# Side-chain replacements in a minibinder against archaeal exosome component Rrp42

Target, Rrp42: MGDTEVVTGIKIQPDRPFPDMGDKGIFICTAEILPLAHPTAEPGPPQEHVIELARVVDRGIRESGMIDVSQLVLEKDKSVVGIFADNSVTDHDGNLFDACSYASVAAILTCKVPKWEMKDEKPTLVEGQTSDPPITTIPVSVTIARIGEHLLVDPNSDEWECMDARITITTNSDGNVCALQKGGNNGFTPEQIMKCLETSRTIGAEIRKKLEQIRQGS

Starting binder: SRFLEKIRKLGTASIEGNTITLEPTGAGSMEVLKEFLELLKEYLKERRKELGLSPDSKGKILFFEVYRDPDDPSFDPEKRRIRLDVETN

In silico complex, binder last:
């Protein structure tokens, strides 16, 4: 059995705020699969599953409110701080959603935010000063595949190819659901989703304990 | 409908065809989701019976997302929108 490997890079820099969001900083999470990670990876425009990967991971972190972007404003409507998490999958054994989400959350928890100040309407780095990111919660994503009547947590590559449907559930520090995305063409029954909700809460709490240890060790 | 009345106790809700949207109020999105799913289970059972479908088959959720209200400036973690599409056949 191979293991999925993800490298997450954090870039933090001043940027223009999004239109009509001049009171909020920027968070963006992206993903790519490197050619060596998957035998069928091809150069060119992103394939649909890579776009879905990036969307699911970004949404799970963004919807949780992990980063209080209101604290990332340098000058309203003019300049804000952006935090960019770029995931590169280097070794693929299924369930890229949970792997990328975990790596992104861990990287955000351990990064430092440089200090900028506005001089002549331009953000200027204040050398030697950093702060912790404004963290409000620790999101954890758990992906569950359906194969027939069976629900399989953290599906590997074979299970991913055979699955009828999948669901990715993101819980926050209080165990509530902050994001949920169902994928695949087939469905789940309401009973199956209720089981997935309980599983995500339980496994999410276990993984969150590990993420807390990483934060404390930084 | 009677289902719509029940889910409106959980928040603002609408049904258009096979698409159900709910914006829950209050805390405990896990608890709200479970209550909603229990109500949905009974709704799908009733709809399938009305359509003459086998009692052994069950309705399925084909699309399901839980996300923040994108228009909420407070970024309140307890405000969620639930949107799903169902299959009654």
């Amino acid at each position: 059995m191979g293991d999925t490997e993800v490298v997450t890079g954090i870039k933090i820099q001043p940027d223009r705020p999004f239109p009509d969001m001049g009171d909020k900083g920027i968070f963006i999470c992206t993903a790519e699969i490197l050619p060596l990670a998957h035998p069928t990876a091809e150069p060119g425009p992103p394939q649909e599953h890579v776009i879905e990967l990036a969307r699911v991971v970004d949404r799970g972190i963004r919807e949780s409110g992990m980063i209080d972007v209101s604290q990332l404003v340098l000058e309203k409507d003019k300049s804000v701080v952006g935090i960019f998490a770029d995931n590169s999958v280097t070794d693929h054994d299924g369930n890229l959603f949970d792997a990328c989400s975990y790596a992104s959350v861990a990287a955000i928890l351990t990064c430092k935010v440089p200090k900028w100040e506005m001089k002549d309407e331009k953000p200027t780095l204040v050398e030697g000063q950093t702060s912790d990111p404004p963290i409000t919660t620790i999101p954890v994503s758990v992906t569950i595949a359906r194969i027939g009547e069976h629900l399989l947590v953290d599906p590997n590559s074979d299970e991913w190819e055979c699955m009828d449907a999948r669901i990715t559930i993101t819980t926050n520090s209080d165990g509530n659901v902050c994001a949920l995305q169902k994928g695949g063409n087939n469905g789940f029954t309401p009973e199956q989703i209720m089981k997935c909700l309980e599983t995500s809460r339980t496994i999410g709490a276990e993984i969150r304990k590990k993420l807390e240890q990483i934060r404390q060790g930084s | 409908s009677r289902f719509l009345e029940k889910i409106r106790k959980l928040g603002t809700a609408s049904i258009e065809g096979n698409t159900i949207t709910l914006e829950p109020t209050g805390a405990g999105s896990m608890e709200v989701l479970k209550e909603f799913l229990e109500l949905l289970k009974e709704y799908l059972k009733e709809r399938r019976k009305e359509l003459g479908l086998s009692p052994d088959s069950k309705g399925k959720i084909l699309f399901f997302e839980v996300y923040r209200d994108p228009d909420d400036p407070s970024f309140d973690p307890e405000k969620r929108r639930i949107r799903l599409d169902v299959e009654t056949n």

All structures and binding outcomes described here were predicted by computation, and none was measured experimentally.

1. Binder Leu37 to Trp and Phe64 to Arg together reduced predicted binding greatly. Trp37, in the second helix, kept the leucine's contacts with target Pro190, Ile193 and Met194. Arg64, in the third strand, lost the phenylalanine's packing against target Leu180 and Ile193 and its backbone hydrogen bond to target Lys182. Neighbouring binder residues 62 and 66 also lost backbone bonds. A charge probably suited this nonpolar patch poorly, although the bulky tryptophan may have contributed.

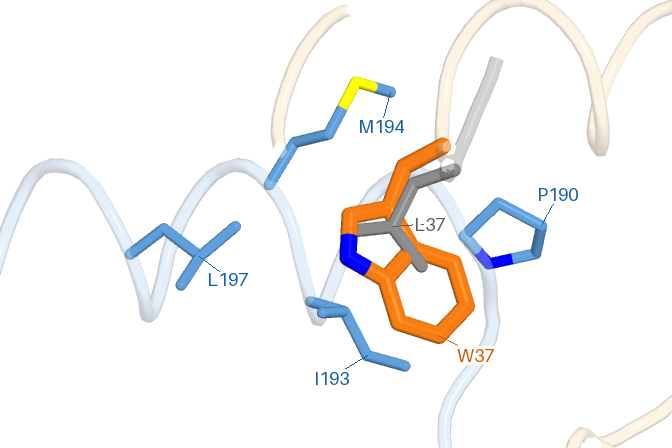
Binder Leu37 to Trp beside target Pro190, Ile193, Met194 and Leu197, with the old side chain gray, the new one orange and target residues blue. Dashes in these pictures mark polar contacts in a single prediction; the text goes by what most predictions agree on, which may be fewer bonds.

2. With Ala27 to Pro and Phe64 to Met, the variant came out ahead in the prediction and became the working design. Loop position 27 made no stable target contact with either residue. Met64 preserved the packing on target Leu180 and Ile193 and the backbone bond to target Lys182. The contacts did not explain the gain; flexible methionine may have fitted better, or proline may have stiffened the loop.

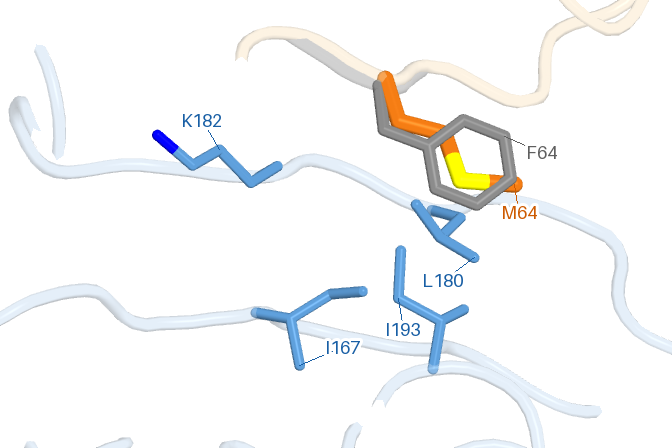
Binder Phe64 to Met, with target Ile167, Leu180, Lys182 and Ile193.

3. Met30 to Asp with Glu38 to Val lowered predicted affinity. Helical Met30 had rested against target Val177, Leu197 and Arg201, whereas Asp30 formed a salt bridge with that arginine and a hydrogen bond to the valine's backbone. Val38, like the glutamate, touched target Met194. The new polar bonds may not have repaid the lost nonpolar packing, and binder Glu31 and Lys58 also lost salt bridges.

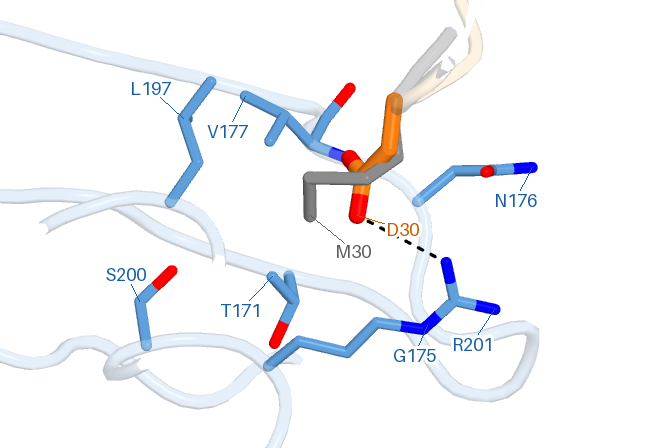
Binder Met30 to Asp, with nearby target residues including Val177, Leu197 and Arg201.

4. The variant carrying Lys34 to Asn and Lys41 to Trp fell behind in the prediction. These helical lysines had formed salt bridges with target Glu198 and Glu191, respectively. Asn34 only grazed the target, while Trp41 lay against target Thr189 and Pro190. Removing positive charges opposite an acidic stretch of helix was a plausible cause.

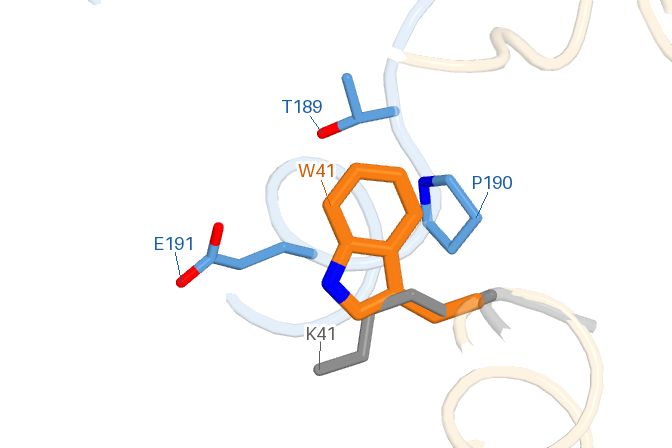
Binder Lys41 to Trp, with target Thr189, Pro190 and Glu191.

5. After Phe63 to His and Val66 to Leu, predicted binding was essentially unchanged, and the working design was retained. Both replacements lay in the third strand. Position 63 hardly reached target Lys182 before or after. Leu66 kept the backbone bond to target Leu180 and shifted some packing from target Val177 to Cys178, suggesting room for a slightly larger aliphatic group.

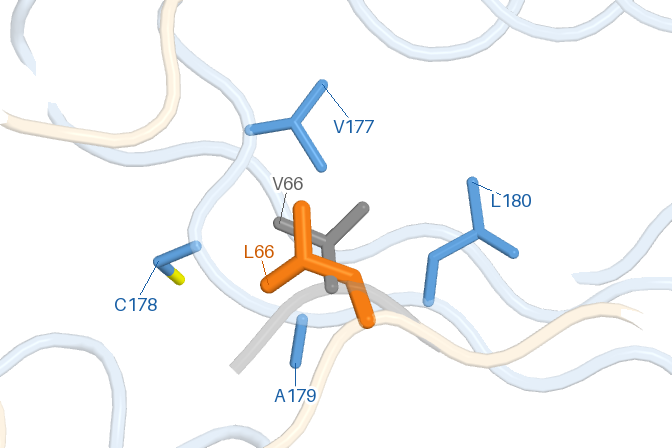
Binder Val66 to Leu, with target Val177, Cys178, Ala179 and Leu180.

6. Lys34 to Asp, combined with Tyr67 to Phe, reduced predicted binding. Strand residue Phe67 packed against target Glu63, which the tyrosine had only brushed. Asp34 lost the salt bridge to target Glu198 and brought a like charge to that region. Together with variant 4, this suggested that Lys34 was useful, although it was never replaced alone.

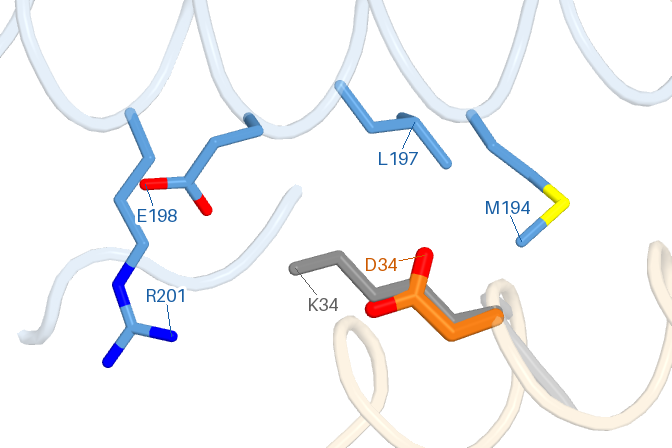
Binder Lys34 to Asp, with target Met194, Leu197, Glu198 and Arg201.

7. Met30 to Trp and Ile61 to Trp left the variant far behind in the prediction. No reliable bound arrangement emerged, so new contacts could not be assigned. Met30 had packed on target Val177, Leu197 and Arg201. Loop residue Ile61 had packed on target Pro190 and Ile193 and made a backbone bond to target Phe188. Either site may have been too confined for an indole ring.

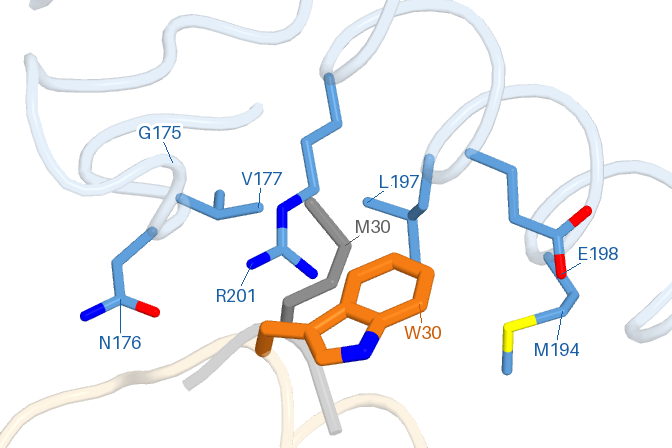
Binder Met30 to Trp, with target residues including Val177, Leu197 and Arg201.

8. For Leu40 to Arg with Lys60 to Ala, predicted affinity was much lower. The binder again could not be placed with confidence. Helical Leu40 had touched target Pro190, and loop residue Lys60 had lain against target Gly187 and Phe188, close to the like charge of target Arg146. Any relief of that repulsion was perhaps outweighed by lost packing or by the charge introduced at position 40.

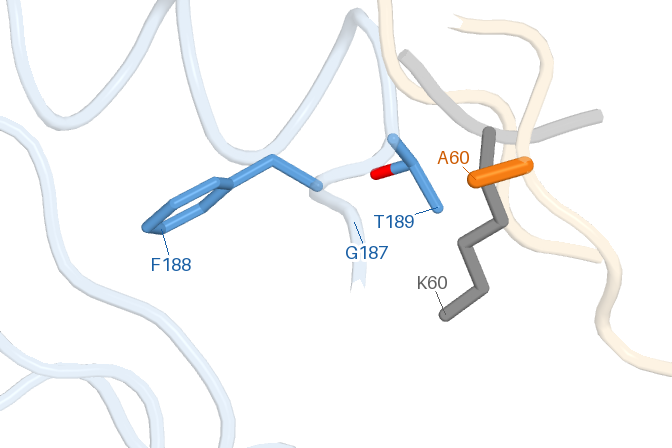
Binder Lys60 to Ala, with the variant laid onto the earlier design's pose beside target Gly187, Phe188 and Thr189.

9. Lys60 to Arg and Val66 to Ile made little difference to predicted binding and were not adopted. Arg60 reproduced the lysine's packing and remained near target Arg146. Ile66 kept the backbone bond to target Leu180 and still packed against it and target Val177. Both replacements conserved the original chemistry, which probably accounted for the similar result.

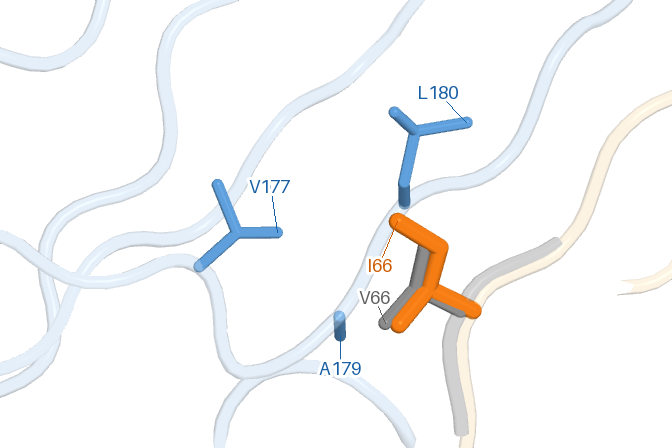
Binder Val66 to Ile, with target Val177, Ala179 and Leu180.

10. Glu31 to Asp together with Tyr67 to Lys improved predicted binding, and this variant became the working design. The shorter Asp31, in the helix, gave up the salt bridge to target Arg201, and binder Lys58 lost its bridge to target Glu191. Lys67 made only marginal contact with target Glu63 and Cys178. The contacts offered no clear explanation, though a positive charge near that glutamate may have helped.

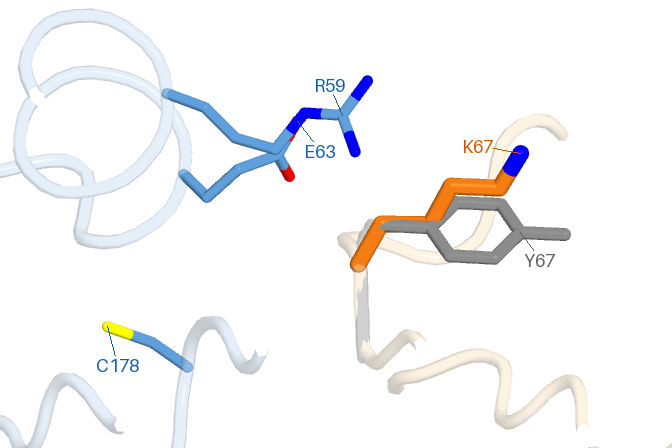
Binder Tyr67 to Lys, with target Arg59, Glu63 and Cys178.

11. Predicted affinity stayed about level with Gly28 to Val and Val66 to Ile, so neither was kept. Loop residue Gly28 had scarcely touched target Asn176. Val28 gained a backbone bond to target Val177, but binder Met30 lost one to target Asn176. Ile66 retained its bond to target Leu180 and added packing on target Ala179. The extra contacts brought no evident net benefit.

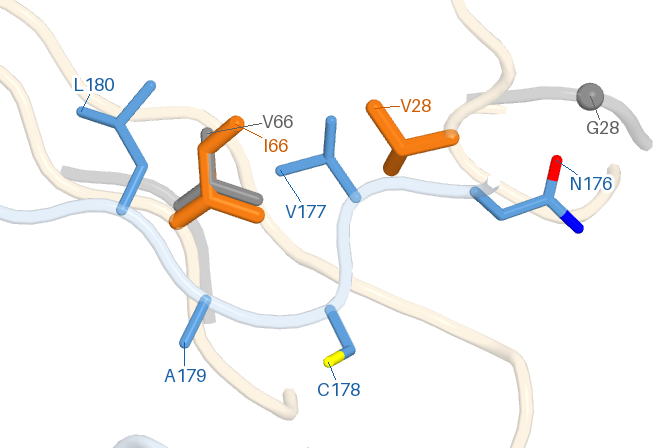
Binder Val66 to Ile and Gly28 to Val, with target Asn176 through Leu180.

12. Lys41 to Phe with Phe75 to Trp sharply reduced predicted binding. Phe41 still touched target Pro190. Loop position 75, previously almost clear of the target, now packed along target Arg62 through Gly65, while binder Ile61 lost contact with target Ile193 and binder Met30 lost its bond to target Asn176. The larger ring may have shifted the binder, though the loss of charge at position 41 could also have mattered.

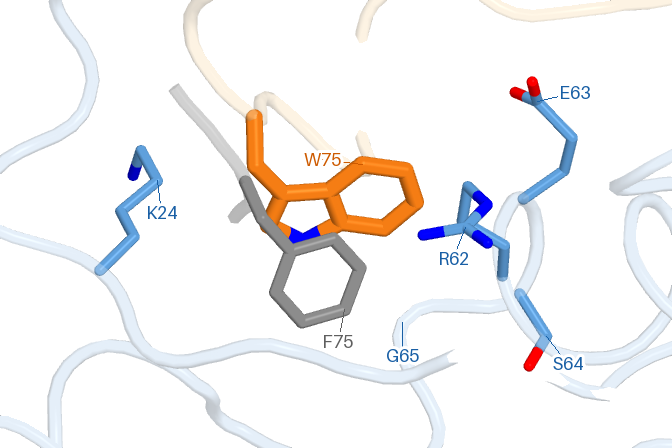
Binder Phe75 to Trp, with the old binder laid onto the new pose beside target Lys24 and Arg62 through Gly65.

13. The pairing of Leu40 to Gln and Arg68 to Lys came out far behind in the prediction. Strand residue Lys68 kept the backbone bond to target Glu63 and added packing there, whereas Gln40 largely withdrew from target Pro190. As in variant 8, a polar residue at position 40 accompanied a large loss. The leucine may have supported both the interface and the binder's fold.

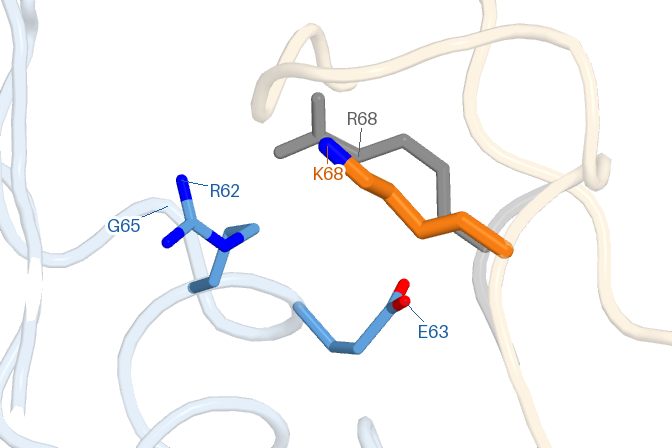
Binder Arg68 to Lys, with target Arg62, Glu63 and Gly65.

14. With Lys60 to Trp and Met64 to Phe, predicted affinity was far lower. Trp60 removed the like-charge pairing and packed broadly on target Arg146, Gly187, Phe188 and Thr189. However, Phe64 lacked the backbone bond to target Lys182, and binder Leu40 left target Pro190. Phe64 had made that bond in the starting design, so the tryptophan, or the two rings together, may have displaced the strand.

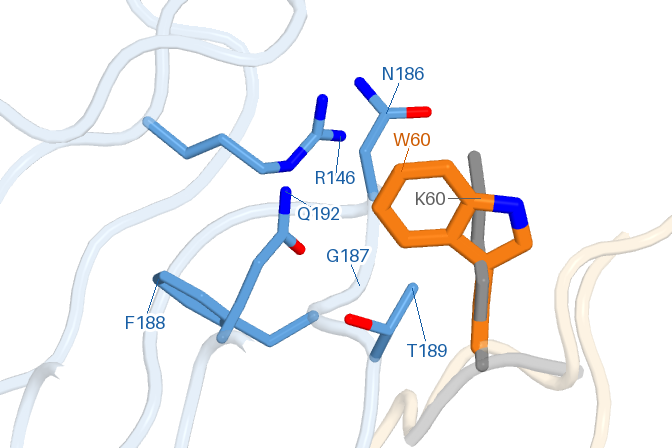
Binder Lys60 to Trp, with target residues including Arg146, Gly187, Phe188 and Thr189.

15. Lys58 to Glu and Arg68 to Ser left predicted binding practically unchanged and were not carried forward. Loop residue Glu58 packed on target Thr189, which the lysine had only skimmed. Ser68 maintained the backbone bond to target Glu63 and added a hydrogen bond to the backbone of target Cys178. Neither positive charge appeared essential, making Gln40 the likelier cause of the loss in variant 13.

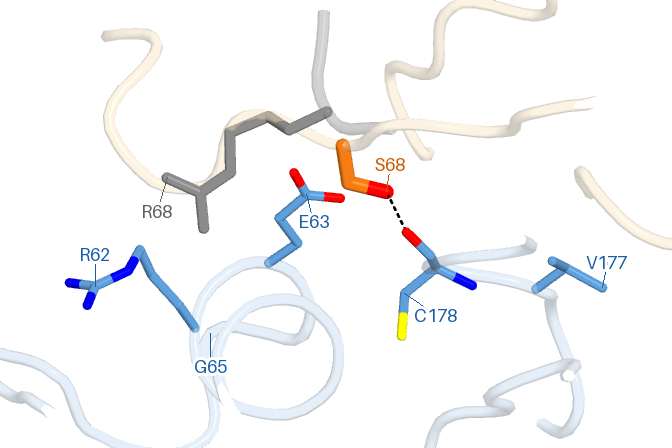
Binder Arg68 to Ser, with target Arg62, Glu63, Gly65, Val177 and Cys178.

The best design overall was variant 10, which carried Ala27 to Pro, Glu31 to Asp, Phe64 to Met and Tyr67 to Lys. Its predicted binding was much improved over the start, and its interface was modelled with confidence.

Final binder: SRFLEKIRKLGTASIEGNTITLEPTGPGSMDVLKEFLELLKEYLKERRKELGLSPDSKGKILFMEVKRDPDDPSFDPEKRRIRLDVETN

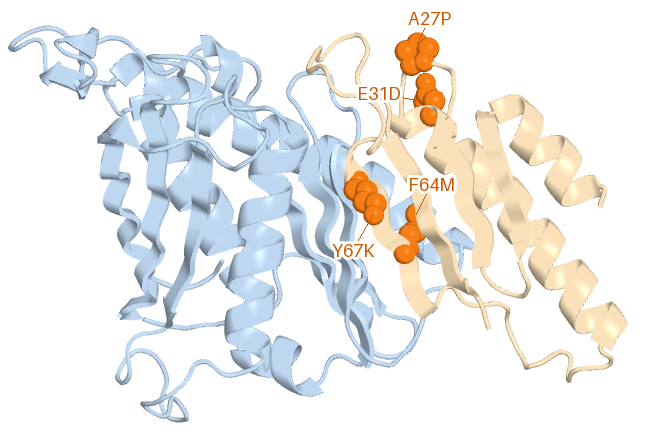
The final complex, with the target pale blue, the binder pale orange and the side chains that differ from the start as orange spheres.

Because replacements came in pairs, preferences at single positions remained inferences. The predictions favored a binder whose residues 61, 62, 64 and 66 made backbone bonds to target Phe188, Lys182 and Leu180, alongside a helix covering target Val177, Pro190, Ile193, Met194 and Leu197. This surface appeared to want moderately sized nonpolar side chains: binder Met30, Leu33, Leu37, Leu40, Ile61 and Met64, with Val, Ile or Leu at 66. At its edges, the predictions favored binder Lys34 opposite target Glu198, Lys at 41, and Lys or Arg at 60, while binder Glu65 paired with target Arg59. Binder positions 58, 63 and 68 seemed more tolerant. The predictions disfavored variants with polar or charged residues at 30, 40 or 64, and those with tryptophan at 30, 37, 41, 60, 61 or 75, even where it added contacts.